# Editing an antibody Fv against an Actinomycetes nitroreductase

The starting design was an antibody Fv, made of heavy chain (HC) and light chain (LC) variable domains, modelled against a mostly loop-built surface of a nitroreductase from Actinomycetes. All structures and outcomes here came from computation, not from experiment.

Target sequence: MATGALSRWVTTPVSKLGEMFLRTPALARAPIALYKAGLGGMLGSRMVLLEHTGRKSGQPRQVVLEVLGHPAPDTYVVASGFGESAQWFRNVMAQPQVRISAGRLSSAPAVARRLAPSEADRALSDYIARHPRAWASLKGVIEHSLDGRVDPPGTDLPLVELTVRTP

Starting design: VH: EVQLVQSGAEVKKPGESLKISCKASGYIDDYGYVGWVRQMPGKGLEWMGIIKIYTSDTRYSPSFQGQVTISADKSISTAYLQWSSLKASDTAMYYCARTDAIRRAFAYWGQGTLVTVSS VL: DIQMTQSPSSLSASVGDRVTITCQASQDIKDMLNWYQQKPGKAPKLLIYDADDLQTGVPSRFSGSGSGTDFTLTISSLQPEDIATYYCQQQYRIYTATFGQGTKVEIK

Predicted complex (target, then binder):
Amino acid sequence: MATGALSRWVTTPVSKLGEMFLRTPALARAPIALYKAGLGGMLGSRMVLLEHTGRKSGQPRQVVLEVLGHPAPDTYVVASGFGESAQWFRNVMAQPQVRISAGRLSSAPAVARRLAPSEADRALSDYIARHPRAWASLKGVIEHSLDGRVDPPGTDLPLVELTVRTP
Amino acid sequence: EVQLVQSGAEVKKPGESLKISCKASGYIDDYGYVGWVRQMPGKGLEWMGIIKIYTSDTRYSPSFQGQVTISADKSISTAYLQWSSLKASDTAMYYCARTDAIRRAFAYWGQGTLVTVSS
Amino acid sequence: DIQMTQSPSSLSASVGDRVTITCQASQDIKDMLNWYQQKPGKAPKLLIYDADDLQTGVPSRFSGSGSGTDFTLTISSLQPEDIATYYCQQQYRIYTATFGQGTKVEIK
């Protein structure tokens, strides 16, 4: 029984999946449909659906991002693989009140905050230590889009902390 | 509010060295980049190079690579532009300008430092 | 290296006229195009960032548009205090900042 497309998704490393999403705009929108259909659990806890506000249009926008860190139950760390030029990053810097879906969370209210340089270095170093092969693959992709220092210390890779608001 | 204050005007002879400064005051976030911009008399703005204050990582315009040195002292929020040997063609106004964490644009400008190099 | 071509190099217009300045990038820079105003004897001042975002304190008669390679600065009704040289500038890459050649605006 060959289920090639599904097998690729299930067996694909999270870093490889993130790399695919960064390089393929049409493929980057496919995971949004999965979350909307209630199938986000298939992506596990390694991805987050981020609902954000277009900073110029005011329109709702959506993006799926790889989770680089989960340092607390209510906290997710993501990176802007296209750097500071990425529209979602610029949108959440302008309007930090967002909504996220990850694991069992569905469109939960959250607040975005760009990690300070020392925090970003620590979070990225922790990720590299846990996932060195994933980092090597992701770094190769990032180096094409990021004009600066990729590795810590002093990374130019923007890292954003998403914190779920509890009522 | 960020203010950039540059060192005063300089009159120099060819072959002399020079180091001019750009000191930031007020609230300064950790993500600022400082650029140096030359404006020759009657001419437009030319980007010379940029430095990330937090790391001192520096990039030069190809036209200025090897011609000047850009540096920073994070502890006093100051960036520098330096020549080891001035030429008469270095006569110009020199501006520093700074970005912030949100805008990839030079939102803050120094008042300029006029450098005159004549024999 | 990304080249910025700005036009016209100078223009002359009457108070109240609509003025349009264009800027073309040698490659796609998305919306990462900034506009600066420099009055004689003064440092440049940021007018517009990210192609069309108006900097705080800039009069609403200034507007920007465009994306990709083609950008426009518009002054909807030229005022005497708008006599200046206007520069476009890209910072698509975090460590580079290329300026256009400038457009000198004068009143007839």

Numbering is sequential along each chain rather than by an antibody scheme. Binder residues carry HC or LC, and residues without a chain label belong to the target.

HC Tyr31 lay along the target's Arg114–Pro117 stretch, with HC Asp30 and HC Tyr54 also touching Pro117. The target's Asp156 was held by HC Tyr33, HC Lys52 and LC Tyr95, although the like-charged HC Asp57 sat close by. LC Asp31, LC Asp50 and LC Asp52 faced a basic patch formed by Arg55, Lys56 and Arg90. Each design was compared with the parent sequence, meaning the best one up to that point.

## 1. HC Arg104→Gly

HC Arg104→Gly was predicted to weaken binding. The CDR-H3 arginine had formed a salt bridge with the target's Glu84, whereas glycine made no lasting contact. Losing that charge pair probably contributed, and glycine may also have loosened the loop. A new bridge from LC Asp50 to Arg55 did not compensate, and the edit was dropped.

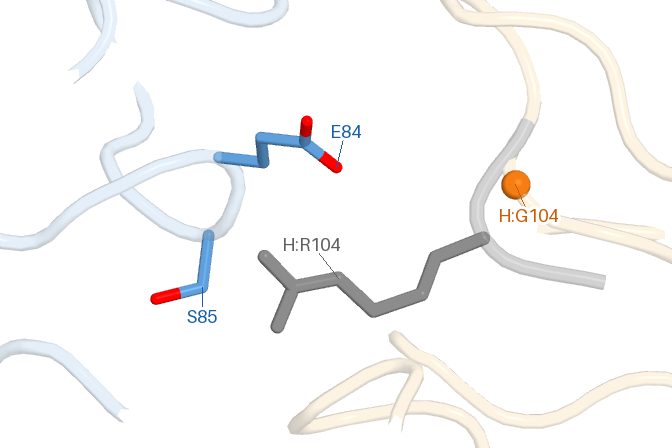
HC Arg104→Gly near Glu84 and Ser85, with the old side chain in gray, the new one in orange and target residues in blue. Here and below, any dashes link polar atoms that lie close in one sampled model; a bond that most other predictions lack is treated as absent in the text.

## 2. HC Tyr54→Gly + LC Asp31→Glu

With HC Tyr54→Gly + LC Asp31→Glu, computed binding went down. Glycine gave up the CDR-H2 ring's contact with Pro117. In CDR-L1, the aspartate had paired with Arg55, Lys56 and Arg90, but the longer glutamate only grazed Lys56 and Gln87 despite having the same charge. HC Lys52 also lost its hydrogen bonds to the target backbone. Either edit could have been responsible, and neither was kept.

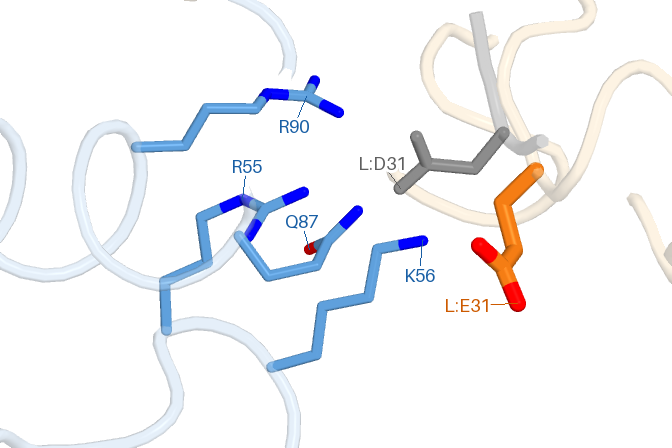
LC Asp31→Glu with target residues Arg55, Lys56, Gln87 and Arg90.

## 3. LC Asp52→Lys

LC Asp52→Lys was expected to reduce affinity. The CDR-L2 aspartate had rested against Lys56 in a salt bridge, while the lysine found no stable partner. Placing a positive charge beside this basic patch probably turned attraction into repulsion. The parent sequence was retained.

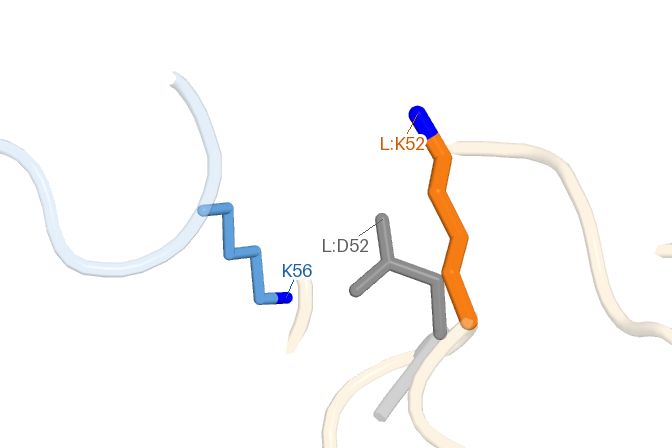
LC Asp52→Lys beside target Lys56.

## 4. LC Met32→Glu + LC Arg93→Glu

LC Met32→Glu + LC Arg93→Glu lowered computed binding. In CDR-L1, LC Glu32 gained a salt bridge with Arg90 in place of methionine's packing against Ser85 and Arg90. In CDR-L3, LC Arg93 had leaned on Asp147, which the glutamate hardly reached. An acid facing another acid may have outweighed the new bridge, but the edits were not tested separately. Both were discarded.

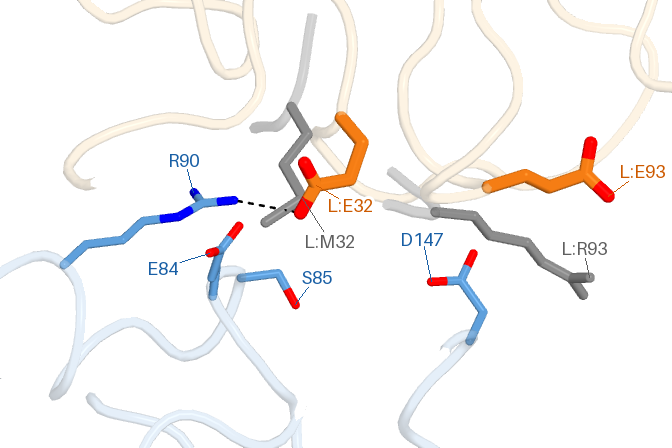
LC Met32→Glu + LC Arg93→Glu among target residues Glu84, Ser85, Arg90 and Asp147.

## 5. LC Tyr95→Arg

LC Tyr95→Arg left predicted affinity about the same. The CDR-L3 tyrosine had covered Gly148 and Asp156 and hydrogen-bonded to the latter. Arginine replaced this with a salt bridge to Asp156, apparently an even trade of ring packing for charge pairing. The parent sequence kept its tyrosine.

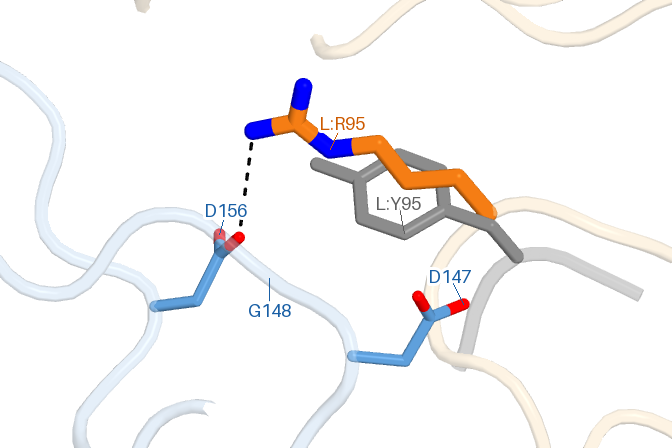
LC Tyr95→Arg near target residues Asp147, Gly148 and Asp156.

## 6. LC Tyr95→His

Computed binding was essentially unchanged by LC Tyr95→His. The smaller ring only brushed Asp156, which suggests that the tyrosine's hydrogen bond was not essential. Gains elsewhere, from HC Tyr54 to Asp121 and from LC Asp53 to Arg55, may have offset the loss. The edit was not carried forward.

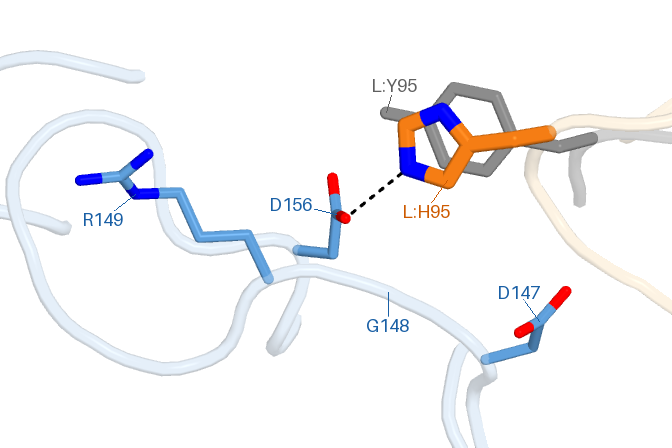
LC Tyr95→His with target residues Asp147, Gly148, Arg149 and Asp156.

## 7. HC Tyr31→Phe + LC Lys30→Ile

HC Tyr31→Phe + LC Lys30→Ile was predicted to weaken binding. Phenylalanine preserved the CDR-H1 packing against Arg114, Ala116 and Pro117 but, lacking a hydroxyl, lost the hydrogen bond to the Leu115 backbone. LC Lys30 had only skimmed Ser85, and isoleucine made no steady contact. The missing hydroxyl is a plausible cause, though it was not isolated, and HC Tyr33 also let go of Asp156. Neither edit was kept.

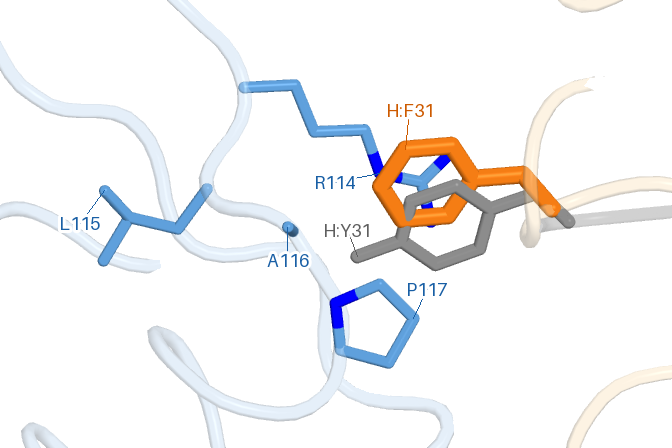
HC Tyr31→Phe against target residues Arg114, Leu115, Ala116 and Pro117.

## 8. HC Tyr33→Arg

HC Tyr33→Arg was expected to enhance affinity. At this CDR-H1 position, a hydrogen bond to Asp156 became a salt bridge, and HC Asp57 no longer crowded that target acid. A long, positive side chain probably suited the acidic surroundings better than a neutral one. New contacts also appeared from HC Tyr54 to Asp121, LC Asp53 to Arg55 and the LC Ile94 backbone to Asp147. This design became the parent sequence.

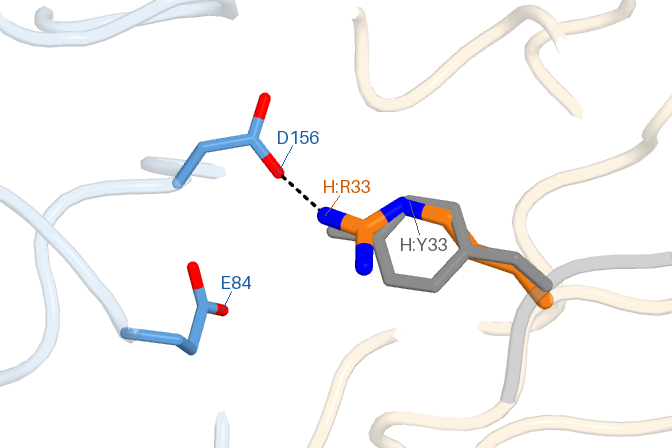
HC Tyr33→Arg with target residues Glu84 and Asp156.

## 9. HC Tyr31→His + HC Thr55→Ser

Computed binding went up with HC Tyr31→His + HC Thr55→Ser. Histidine did much of what tyrosine had done in the parent sequence, hydrogen-bonding to Arg114 and the Leu115 backbone and lying against Arg114, Ala116 and Pro117. In CDR-H2, serine was as marginal to Gly154 as threonine had been. HC Lys52 regained a hydrogen bond to the Thr155 backbone, but HC Asp57 moved back near Asp156. These contacts do not clearly explain the gain or assign it to either edit. Both edits joined HC Arg33 in the new parent sequence.

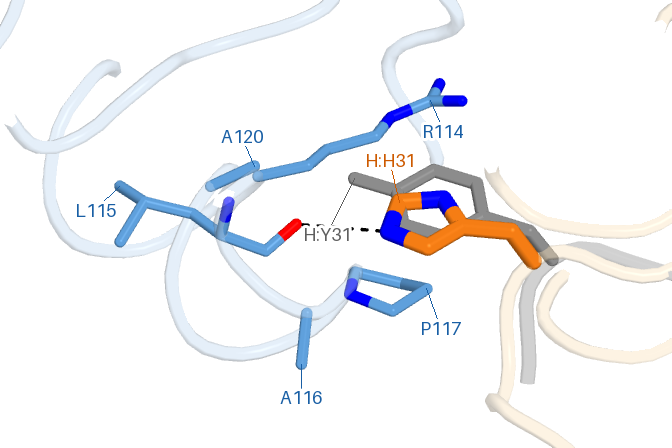
HC Tyr31→His beside the target's Arg114–Pro117 stretch and Ala120.

## 10. HC Tyr54→Thr

HC Tyr54→Thr was predicted to reduce affinity. The tyrosine now spanned Pro117, Ser118 and Gly154 and hydrogen-bonded to Asp121, whereas threonine made only glancing contact with Pro117. As with the glycine in design 2, the side chain was probably too short to cover this surface. The tyrosine stayed.

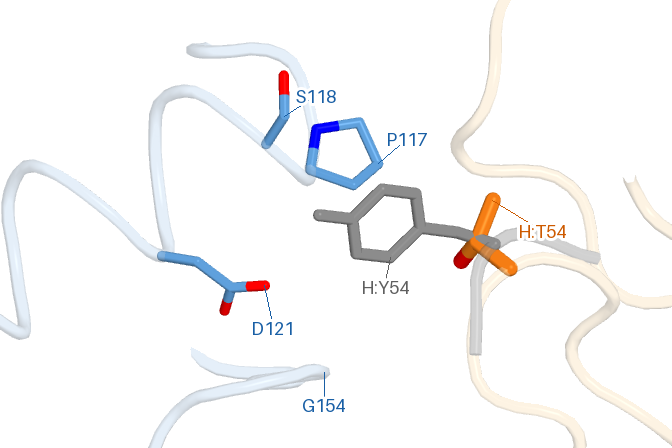
HC Tyr54→Thr with target residues Pro117, Ser118, Asp121 and Gly154.

## 11. HC His31→Trp + LC Ile94→Lys

For HC His31→Trp + LC Ile94→Lys, computed binding fell. Tryptophan kept the packing and the bond to the Leu115 backbone but lost the hydrogen bond to Arg114. The CDR-L3 lysine stayed on Asp147, gave up isoleucine's contact with Asp156 and formed a salt bridge with Glu84. Meanwhile HC Arg33, which paired with Glu84 in the parent sequence, lost that bridge, so the lysine may simply have displaced it. Both edits were dropped.

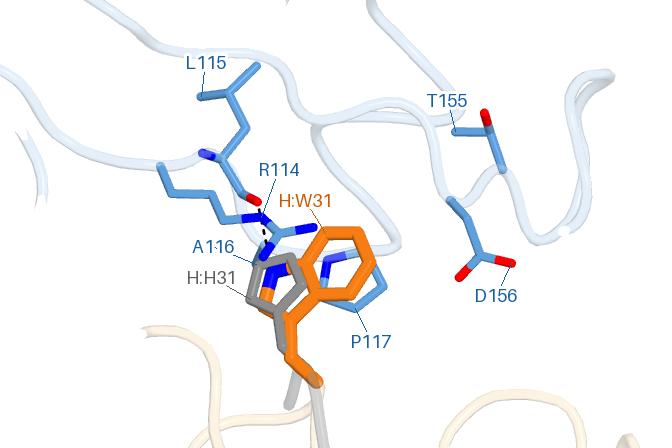
HC His31→Trp near the target's Arg114–Pro117 stretch, Thr155 and Asp156.

## 12. HC Asp57→Tyr + LC Arg93→Lys

HC Asp57→Tyr + LC Arg93→Lys made little difference to predicted binding. The CDR-H2 tyrosine exchanged a salt bridge with Arg149 for packing against Gly148 and Arg149, and removed the like charge near Asp156. These effects may have cancelled. LC Lys93 rested on Asp147 just as the arginine had. The parent sequence was unchanged.

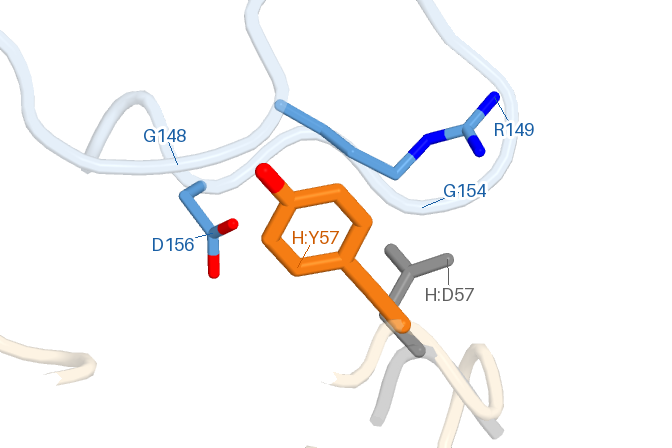
HC Asp57→Tyr with target residues Gly148, Arg149, Gly154 and Asp156.

## 13. HC Ala101→Tyr + LC Asp52→Trp

With HC Ala101→Tyr + LC Asp52→Trp, expected affinity stayed roughly level. The CDR-H3 alanine had made a backbone hydrogen bond to Arg114, which the tyrosine scarcely contacted. Tryptophan lay against Lys56 without the aspartate's salt bridge or backbone hydrogen bond. LC Asp31 picked up bridges to Arg55 and Lys56, perhaps covering the loss. Neither edit was adopted.

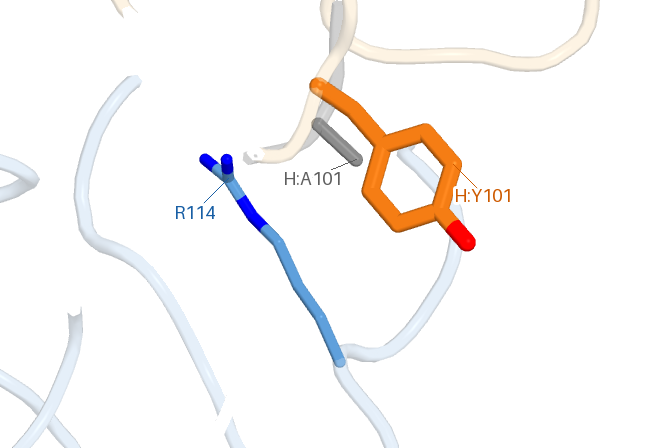
HC Ala101→Tyr beside target Arg114.

## 14. LC Asp52→His + LC Tyr95→Asn

LC Asp52→His + LC Tyr95→Asn was predicted to weaken binding. Histidine touched and hydrogen-bonded to Lys56 but made no salt bridge. Asparagine lost the tyrosine's hold on Asp156, keeping only faint contact there and with Asp147 and Gly148. Other replacements at each position had been tolerated, so the combined loss may have mattered, although the contacts do not settle it. Both edits were discarded.

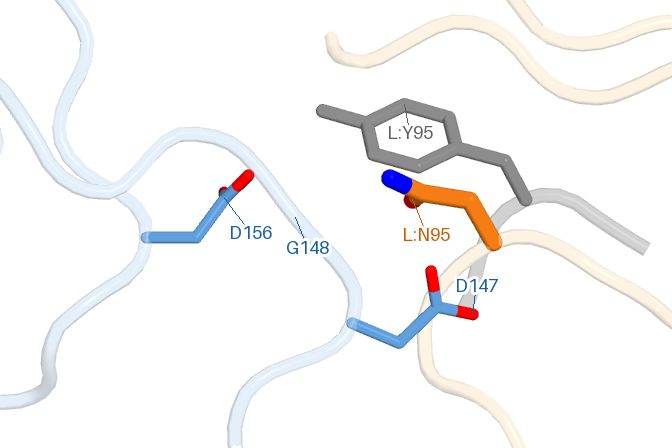
LC Tyr95→Asn near target residues Asp147, Gly148 and Asp156.

## The best design

Design 9 was the best overall, carrying HC Tyr31→His + HC Tyr33→Arg + HC Thr55→Ser with the LC unchanged. It was predicted to bind far more strongly than the starting design, and its interface was modelled with confidence.

Final design: VH: EVQLVQSGAEVKKPGESLKISCKASGYIDDHGRVGWVRQMPGKGLEWMGIIKIYSSDTRYSPSFQGQVTISADKSISTAYLQWSSLKASDTAMYYCARTDAIRRAFAYWGQGTLVTVSS VL: DIQMTQSPSSLSASVGDRVTITCQASQDIKDMLNWYQQKPGKAPKLLIYDADDLQTGVPSRFSGSGSGTDFTLTISSLQPEDIATYYCQQQYRIYTATFGQGTKVEIK

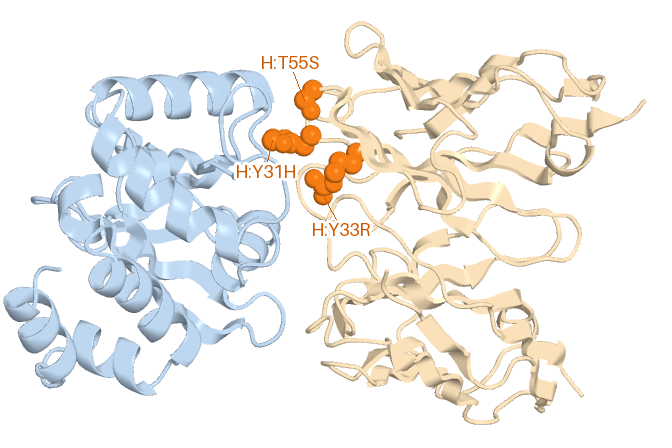
The whole final complex, with the target in pale blue, the binder in pale orange and side chains that differ from the start as orange spheres.

## What this target wants from a binder

The predictions favored positive charge toward the target's Glu84 and Asp156. Arginine at HC 33 was the only edit that improved computed binding by itself, pairing with Asp156 at first and with Glu84 in the final model. HC Lys52 held Asp156, and HC Arg104 beside Glu84 was worth keeping.

Along Arg114–Asp121, they favored rings that can hydrogen-bond: histidine at HC 31, accompanied by HC Ser55, and tyrosine at HC 54. Designs with phenylalanine or tryptophan at HC 31 fared worse, though each carried another edit.

Toward Arg55, Lys56 and Arg90, the favored designs kept aspartates at LC 31, 50, 52 and 53. LC 95 was more forgiving, accepting arginine or histidine without gain.

The predictions argued against lysine at LC 52, small side chains at HC 54, glycine at HC 104 and, less certainly, an acid at LC 93 facing Asp147. An added salt bridge did not reliably raise predicted affinity when existing contacts were lost in exchange.